# Designing a minibinder against a DUF4878 domain-containing protein

The target is a DUF4878 domain-containing protein from Enterobacterales.

Target sequence: MKKRVSVAMLLIGGILLSGCGEKEPGEVAKDFYLAVEKKDVDKAYGMLYLNDADLNKEMQVKGKLQMIIGESSKSISARGGTKNVEIGEVTMGESTAKVALHVTFKNGTDKNERFNLRQKDKEWKVLLR

Starting minibinder: GELSEEERREFMYYLGGKMAAMDDMLYGDEPELSQDEELKQAVAETSAQLQGFIEQAEQGMTEEERQQLKAEADAAFAEVEEKYKAARARARQ

Folding the sequences together gives this model.
Amino acid sequence: MKKRVSVAMLLIGGILLSGCGEKEPGEVAKDFYLAVEKKDVDKAYGMLYLNDADLNKEMQVKGKLQMIIGESSKSISARGGTKNVEIGEVTMGESTAKVALHVTFKNGTDKNERFNLRQKDKEWKVLLR
Amino acid sequence: GELSEEERREFMYYLGGKMAAMDDMLYGDEPELSQDEELKQAVAETSAQLQGFIEQAEQGMTEEERQQLKAEADAAFAEVEEKYKAARARARQ
């Protein structure tokens, strides 16, 4: 008689979800810059590091984002539009990162955009200042 | 006529931006201002008022109502700006 062992100790259920599907801080900063460029307030908001003081202040934070989007849109338009966005230097701390994006514009100028990021729940988030 | 959801959302962001500016008056480059009771009270009262306007916009709003609430918000913010100037003057004495 074949006996079925119901003592299933399958270690399969012990899979840790660390590292998989997590974007690097350079990619997060680039995606945040592009969300701002596209005027996508909700996407940009979802990428922010929100501390306890930011809780219940969603409209205030989105209001700041809308002001940043307005200023960014003016600057980009004055330069003929974005040509390219490259991830430049990335400096890593223990749970922090600094990213420089190299942005080139259709009028032939360029600019370095710098971002500070902090990890929350194993995801890189952008610090808005 | 009735504002679209997008138009109401843009107005809510406008009001939120005013509230963020008032927080910067208290917690910006002059940290002693966060201790000024007259400024603290003005920011708290006006922020609560603007939060109420945001909640009205979420429920629906006409263009006429938006213009009326915008005028009220701008006037209330201007009063907070005057209290901010007074608080700065007190801090520099």

Nothing here was measured: all structures and effects on binding are a model's predictions.

## Mutant 1: tyrosine 13 to tryptophan, glutamine 35 to lysine, phenylalanine 53 to tryptophan

In the binder's first helix, Tyr13 lies against target Val41, Met59, Lys62 and Gln66 and hydrogen-bonds to Asp42. Binder Gln35 and Phe53, in the second and third helices, make no lasting target contact.

The mutant comes out far ahead in the prediction and becomes the incumbent, the design to beat. Trp13 keeps target Val41, Lys62 and Gln66 but loses Met59 and the hydrogen bond, while binder Arg9 gains a salt bridge to target Asp42. The other new residues stay off the target. The broader ring or the bridge may help, but no change is tested alone.

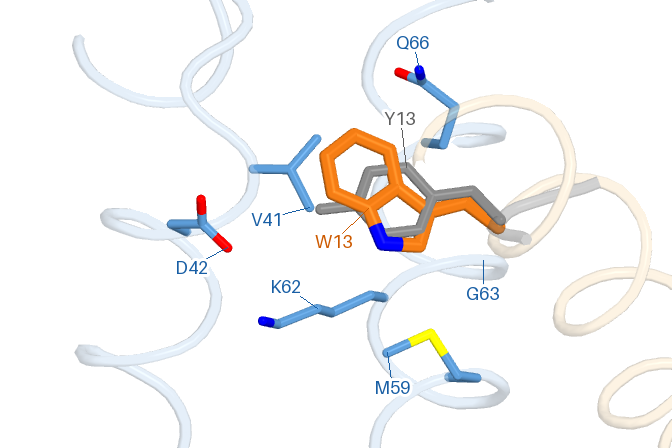
Tyrosine 13 to tryptophan near target Val41, Asp42, Lys62 and Gln66, with the old side chain gray, the new one orange and target residues blue. Throughout, dashed lines are the polar contacts of just the one model drawn; some don't hold up in repeat predictions, and the text doesn't count them.

## Mutant 2: methionine 19 to leucine, alanine 20 to glycine, aspartate 24 to leucine

Further along the binder's first helix, Met19 and Ala20 rest on target Gln60, and Asp24 grazes target Lys64.

Predicted binding is far worse, and the model cannot place the binder reliably. Glycine may loosen the helix, and Leu24 removes a negative charge beside a target lysine.

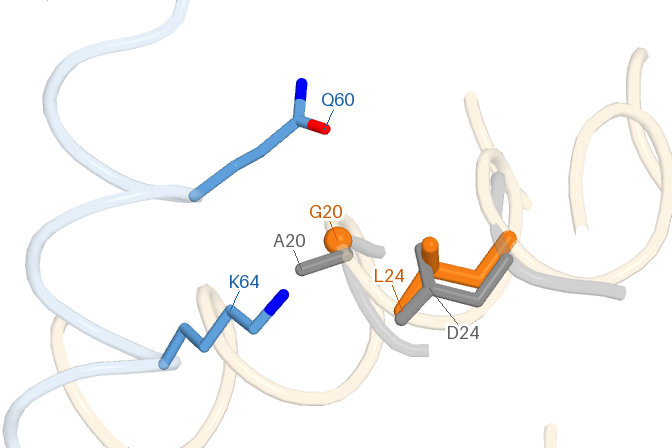
Aspartate 24 to leucine and alanine 20 to glycine, overlaid on the incumbent's pose near target Gln60 and Lys64.

## Mutant 3: arginine 9 to threonine, glutamate 10 to arginine, glycine 17 to aspartate

Binder Arg9 pairs with target Asp42, and Glu10 brushes target Gln66. Gly17, in the same helix, lightly touches target Met59, Gly63, Lys64 and Met67.

This mutant falls far behind in the prediction, with no dependable pose. Threonine cannot form the salt bridge, and Asp17 may force a charge into a tight, partly nonpolar space.

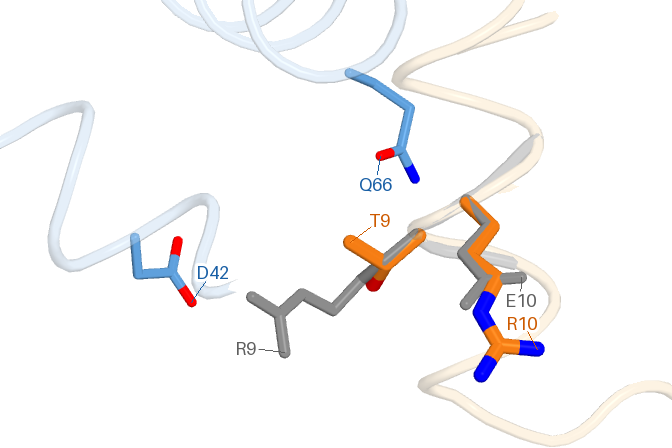
Arginine 9 to threonine and glutamate 10 to arginine, overlaid on the incumbent's pose near target Asp42 and Gln66.

## Mutant 4: arginine 9 to glutamine, methionine 12 to glutamine, isoleucine 54 to valine

Beside the binder's Arg9 bridge to target Asp42, its Met12 and third-helix Ile54 both press on target Met59.

The mutant is predicted to bind worse. Gln9 loses contact with the target. Gln12 and Val54 still meet target Met59, as Trp13 now does. The missing charge pair may matter, as may covering a greasy methionine with more polar or smaller partners.

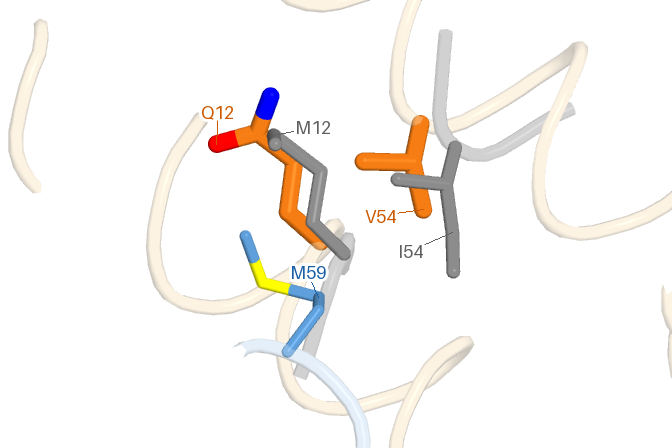
Methionine 12 to glutamine and isoleucine 54 to valine beside target Met59.

## Mutant 5: glutamate 10 to isoleucine, alanine 20 to serine, aspartate 23 to alanine

Binder Glu10 skims target Gln66, Ala20 sits against target Gln60, and Asp23 forms a salt bridge with target Lys57, a loop residue.

The prediction puts this mutant far behind and yields no trustworthy complex. Removing acidic groups, especially the partner of Lys57, plausibly hurts at this lysine-rich site, though Ser20 may contribute.

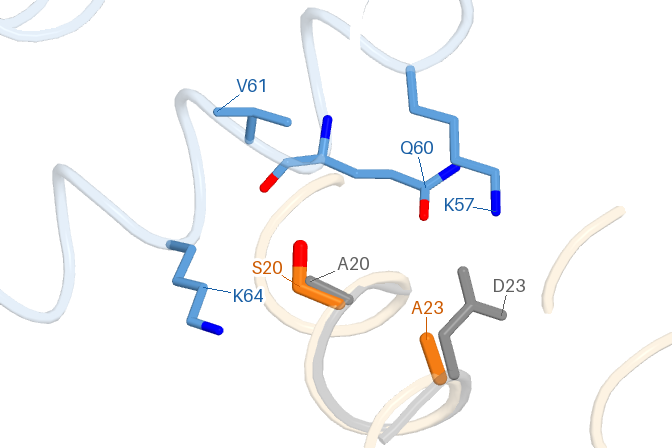
Alanine 20 to serine and aspartate 23 to alanine, overlaid on the incumbent's pose near target Lys57, Gln60 and Lys64.

## Mutant 6: tryptophan 13 to serine, alanine 20 to histidine

The binder's Trp13 covers target Val41, Lys62 and Gln66, while its Ala20 touches target Gln60.

Binding is predicted to be far worse, and the binder's placement is uncertain. Serine probably leaves bare the surface that the ring covered, and histidine may fit poorly in place of a methyl group.

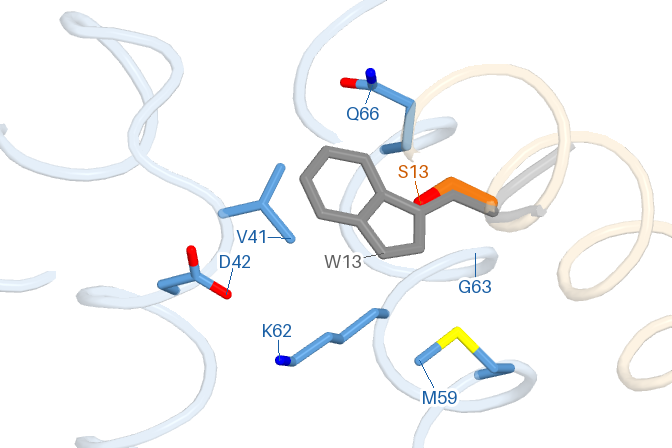
Tryptophan 13 to serine, overlaid on the incumbent's pose near target Val41, Lys62 and Gln66.

## Mutant 7: arginine 9 to lysine, tryptophan 13 to tyrosine, alanine 21 to leucine

Binder Arg9 bridges to target Asp42, and Trp13 leans on target Val41, Lys62 and Gln66. Ala21, also in the first helix, has no steady partner on the target.

The mutant comes out ahead in the prediction and is the new incumbent. Lys9 keeps the bridge. Tyr13 keeps the ring's contacts, adds target Met59 and restores the hydrogen bond to Asp42. Leu21 reaches target Met67, and binder Glu10 gains a backbone hydrogen bond with target Gln66. Tyrosine's hydroxyl suits an acidic neighbor and leucine suits methionine, so the credit may be shared.

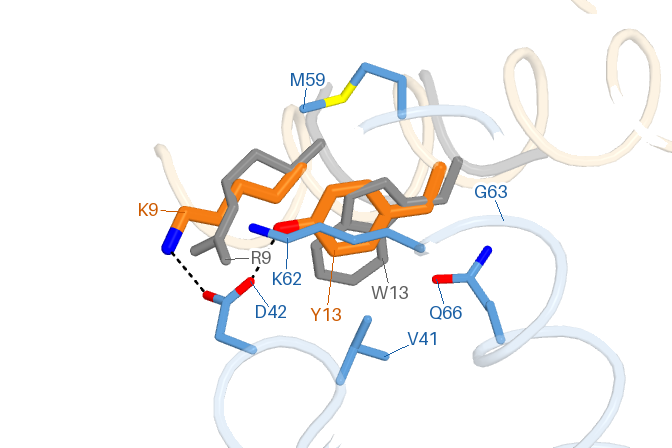
Tryptophan 13 to tyrosine and arginine 9 to lysine near target Val41, Asp42, Met59, Lys62 and Gln66.

## Mutant 8: serine 4 to threonine, arginine 88 to glutamine

Neither Ser4, in a binder loop, nor Arg88, in its fourth helix, engages the target.

The mutant comes out about level in the prediction, so the incumbent stays. The replacements also remain clear of the target, which probably explains why they matter little.

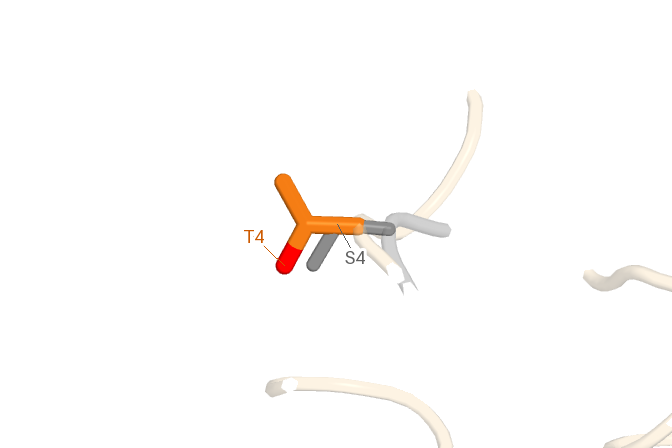
Serine 4 to threonine, with no target residue close enough to draw.

## Mutant 9: lysine 9 to leucine, alanine 20 to valine, leucine 21 to arginine

Binder Lys9 pairs with target Asp42, Ala20 fits against target Gln60 and Lys64, and Leu21 meets target Met67.

This combination is predicted to bind far worse, with no settled pose. Leu9 cannot pair with an acid, Arg21 brings charge to a nonpolar contact, and branched valine favors helices less than alanine does. Any of these could be responsible.

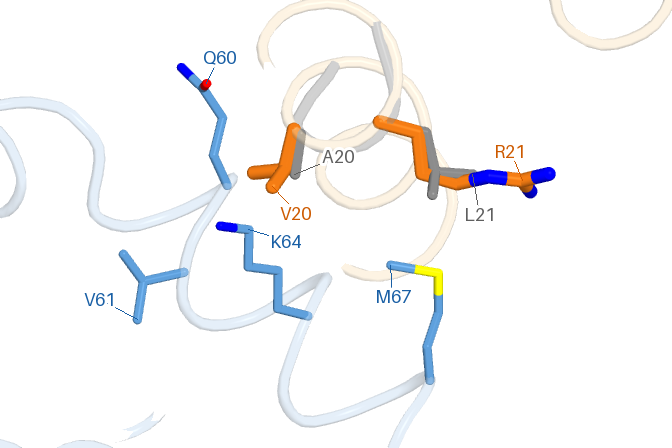
Alanine 20 to valine and leucine 21 to arginine, overlaid on the incumbent's pose near target Gln60, Lys64 and Met67.

## Mutant 10: glutamate 10 to aspartate, alanine 20 to leucine

The binder's Glu10 has a backbone hydrogen bond with target Gln66, and its Ala20 nestles against target Gln60 and Lys64.

The mutant lands far behind in the prediction, without a credible arrangement on the target. Aspartate keeps the charge but is a poorer helix former, and leucine may disturb the close fit.

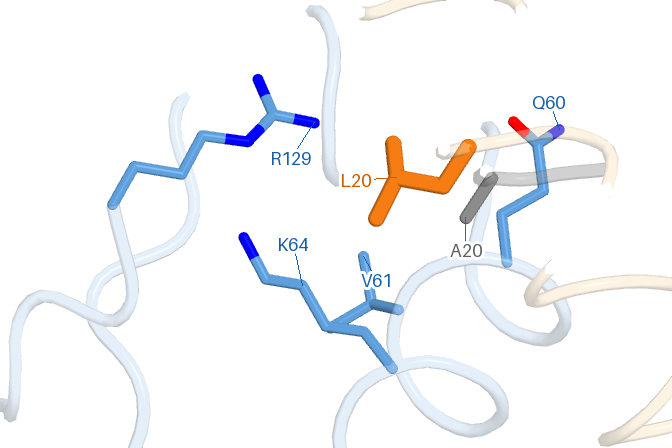
Alanine 20 to leucine near target Gln60, Val61, Lys64 and Arg129.

## Mutant 11: leucine 33 to serine, glutamate 58 to arginine

Leu33, in the binder's second helix, and Glu58, in its third, have no persistent target contacts.

The mutant is predicted to bind better and takes over as incumbent. Neither new residue engages the target, yet binder Asp24 now forms a salt bridge with target Lys64. The effect may be indirect, since the changed residues' contacts do not explain it.

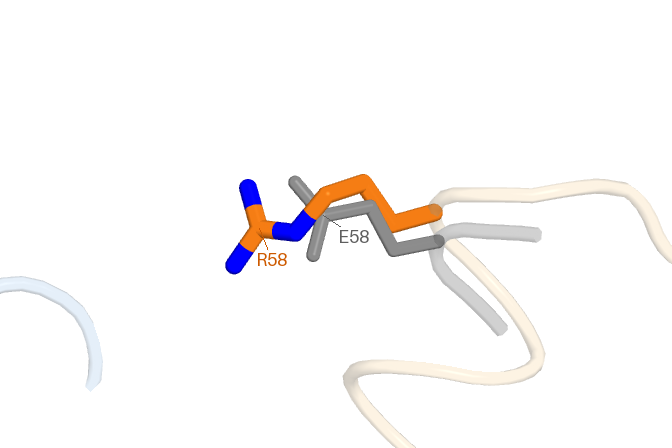
Glutamate 58 to arginine, with no target residue within drawing range.

## Mutant 12: glutamate 5 to alanine, lysine 9 to arginine, alanine 20 to glycine

In the binder's first helix, Glu5 is free of the target, Lys9 bridges to target Asp42, and Ala20 contacts target Gln60 and Lys64.

This one comes out behind in the prediction. Ala5 remains uninvolved, while Arg9 and Gly20 only graze their predecessors' partners. Arginine formed the bridge in an earlier incumbent, so the lost methyl group and added flexibility at position 20 may be the underlying problem.

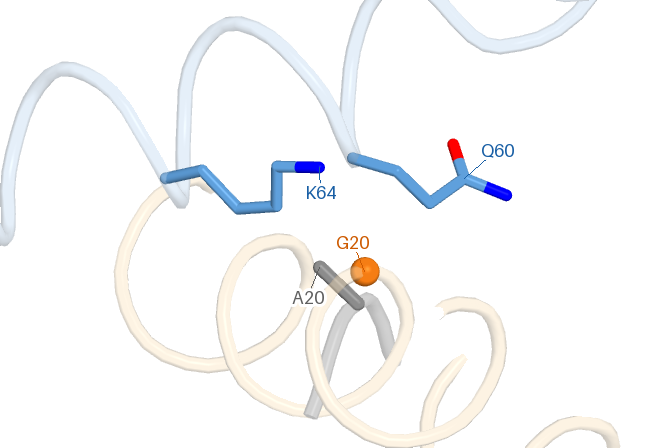
Alanine 20 to glycine beside target Gln60 and Lys64.

## Mutant 13: glutamate 10 to leucine, alanine 20 to serine

Binder Glu10 holds the backbone hydrogen bond with target Gln66, and Ala20 abuts target Gln60 and Lys64.

Predicted binding is worse. Both replacements make only faint contact with those partners, and binder Asp24 loses its bridge to target Lys64. The helix seems to sit less snugly, and either change could be the cause.

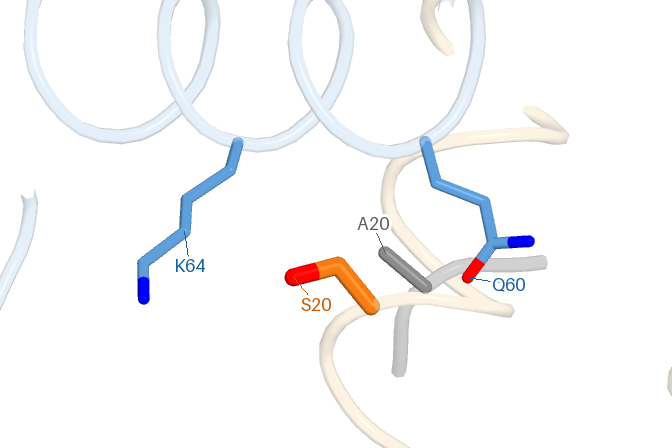
Alanine 20 to serine beside target Gln60 and Lys64.

## Mutant 14: tyrosine 13 to methionine, alanine 20 to tyrosine, isoleucine 54 to phenylalanine

Binder Tyr13 spans target Val41, Asp42, Met59, Lys62 and Gln66, hydrogen-bonding to Asp42. Ala20 adjoins target Gln60 and Lys64, and Ile54 touches target Met59.

The mutant falls behind in the prediction. Met13 loses target Val41 and Asp42, while Phe54 retains Met59. Tyr20 keeps alanine's partners, adds target Val61 and Arg129, and hydrogen-bonds to the latter. Binder Asp23 switches from target Lys57 to Arg129, and the Glu10 hydrogen bond and Asp24 bridge disappear. A large residue can therefore fit at position 20, but here the new contacts apparently fail to repay the losses.

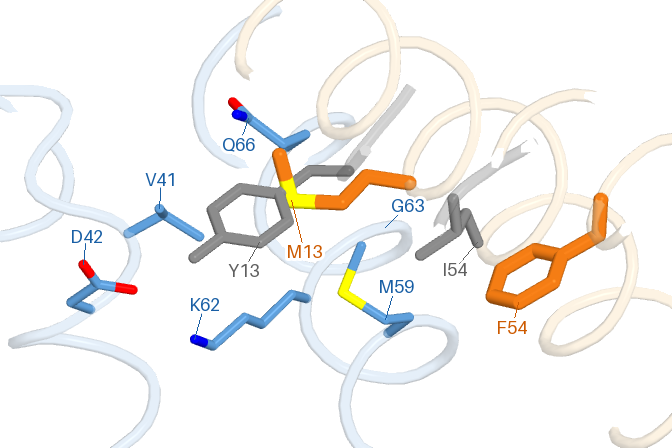
Tyrosine 13 to methionine and isoleucine 54 to phenylalanine near target Val41, Asp42, Met59, Lys62 and Gln66.

## Mutant 15: lysine 9 to arginine, tyrosine 13 to lysine, methionine 19 to arginine

The binder's Lys9 and Tyr13 both engage target Asp42, with the ring also covering the neighboring surface. Binder Met19 rests on target Gln60.

The mutant is predicted to bind far worse. It adopts a different pose, in which none of the new residues keeps a target contact. Trading packing side chains for positive charges probably suits this lysine-rich site poorly.

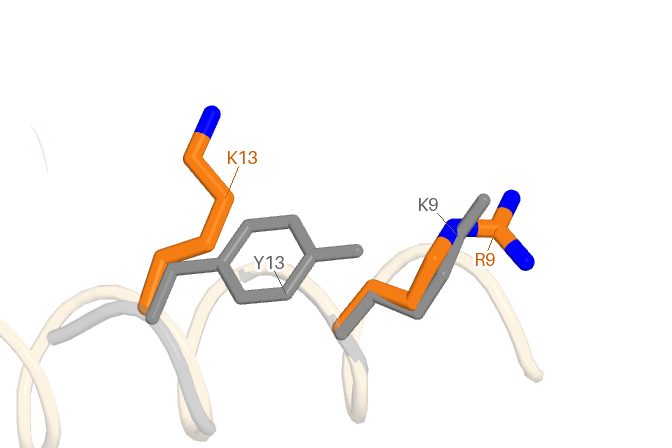
Tyrosine 13 to lysine and lysine 9 to arginine, with the old binder overlaid on the new pose and no target residue near enough to draw.

## Mutant 16: lysine 9 to glutamine, glycine 28 to glutamate, tyrosine 84 to arginine

Binder Lys9 supplies the bridge to target Asp42. Gly28, in a binder loop, and Tyr84, in its fourth helix, stand apart from the target.

The prediction places this mutant behind the incumbent. Gln9 scarcely touches target Asp42, and the other replacements make no steady contact. Losing the charge pair is the simplest explanation, consistent with mutant 4, though effects on the fold remain possible.

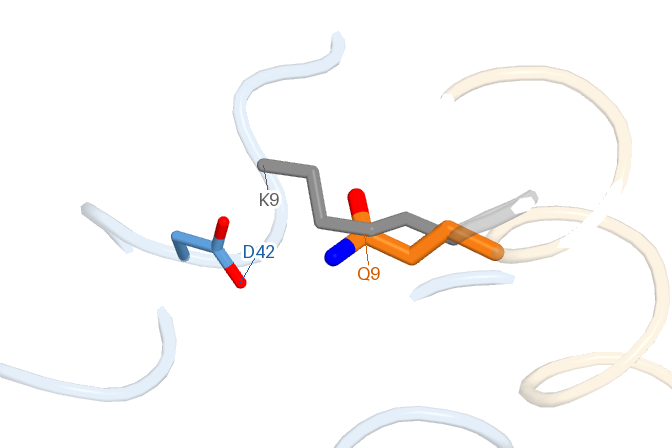
Lysine 9 to glutamine beside target Asp42.

## The final design and what the target wants

Mutant 11 is the best overall, predicted to bind far better than the start, with a confidently modelled interface. It carries Lys35 and Trp53 from mutant 1, Lys9 and Leu21 from mutant 7, and its own Ser33 and Arg58. Position 13 is tyrosine again.

Final sequence: GELSEEERKEFMYYLGGKMALMDDMLYGDEPESSKDEELKQAVAETSAQLQGWIEQARQGMTEEERQQLKAEADAAFAEVEEKYKAARARARQ

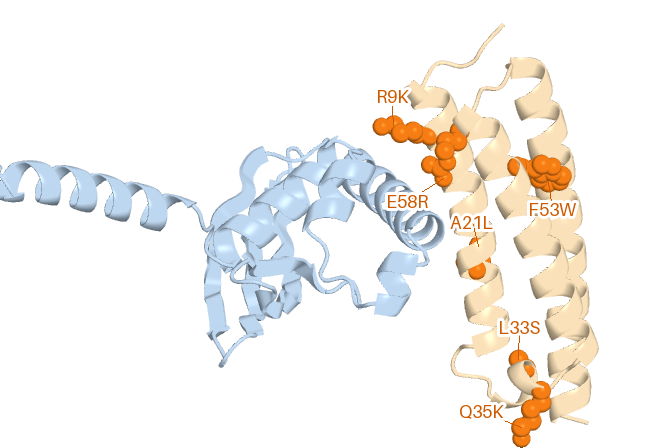
The final complex, with the target pale blue, the binder pale orange and side chains that differ from the start as orange spheres.

The predictions favor an interface carried by the binder's first helix. Position 13 wants an aromatic ring over target Val41, Lys62 and Gln66, with tyrosine also hydrogen-bonding to Asp42. Position 9 wants a positive charge for target Asp42, and positions 23 and 24 want acids for target Lys57 and Lys64. Glutamate is favored at position 10, beside target Gln66.

Nonpolar packing completes the modelled interface: binder Met12 and Ile54 on target Met59, Leu21 on target Met67, and Met19 and Ala20 on target Gln60. Every mutant replacing Ala20 comes out behind in the prediction, whether the substitute is smaller or larger.

Since changes always come in groups, these preferences are inferences. The predictions argue against removing the ring, breaking the salt bridges, replacing Ala20, or putting charges at binder positions 17, 19 and 21.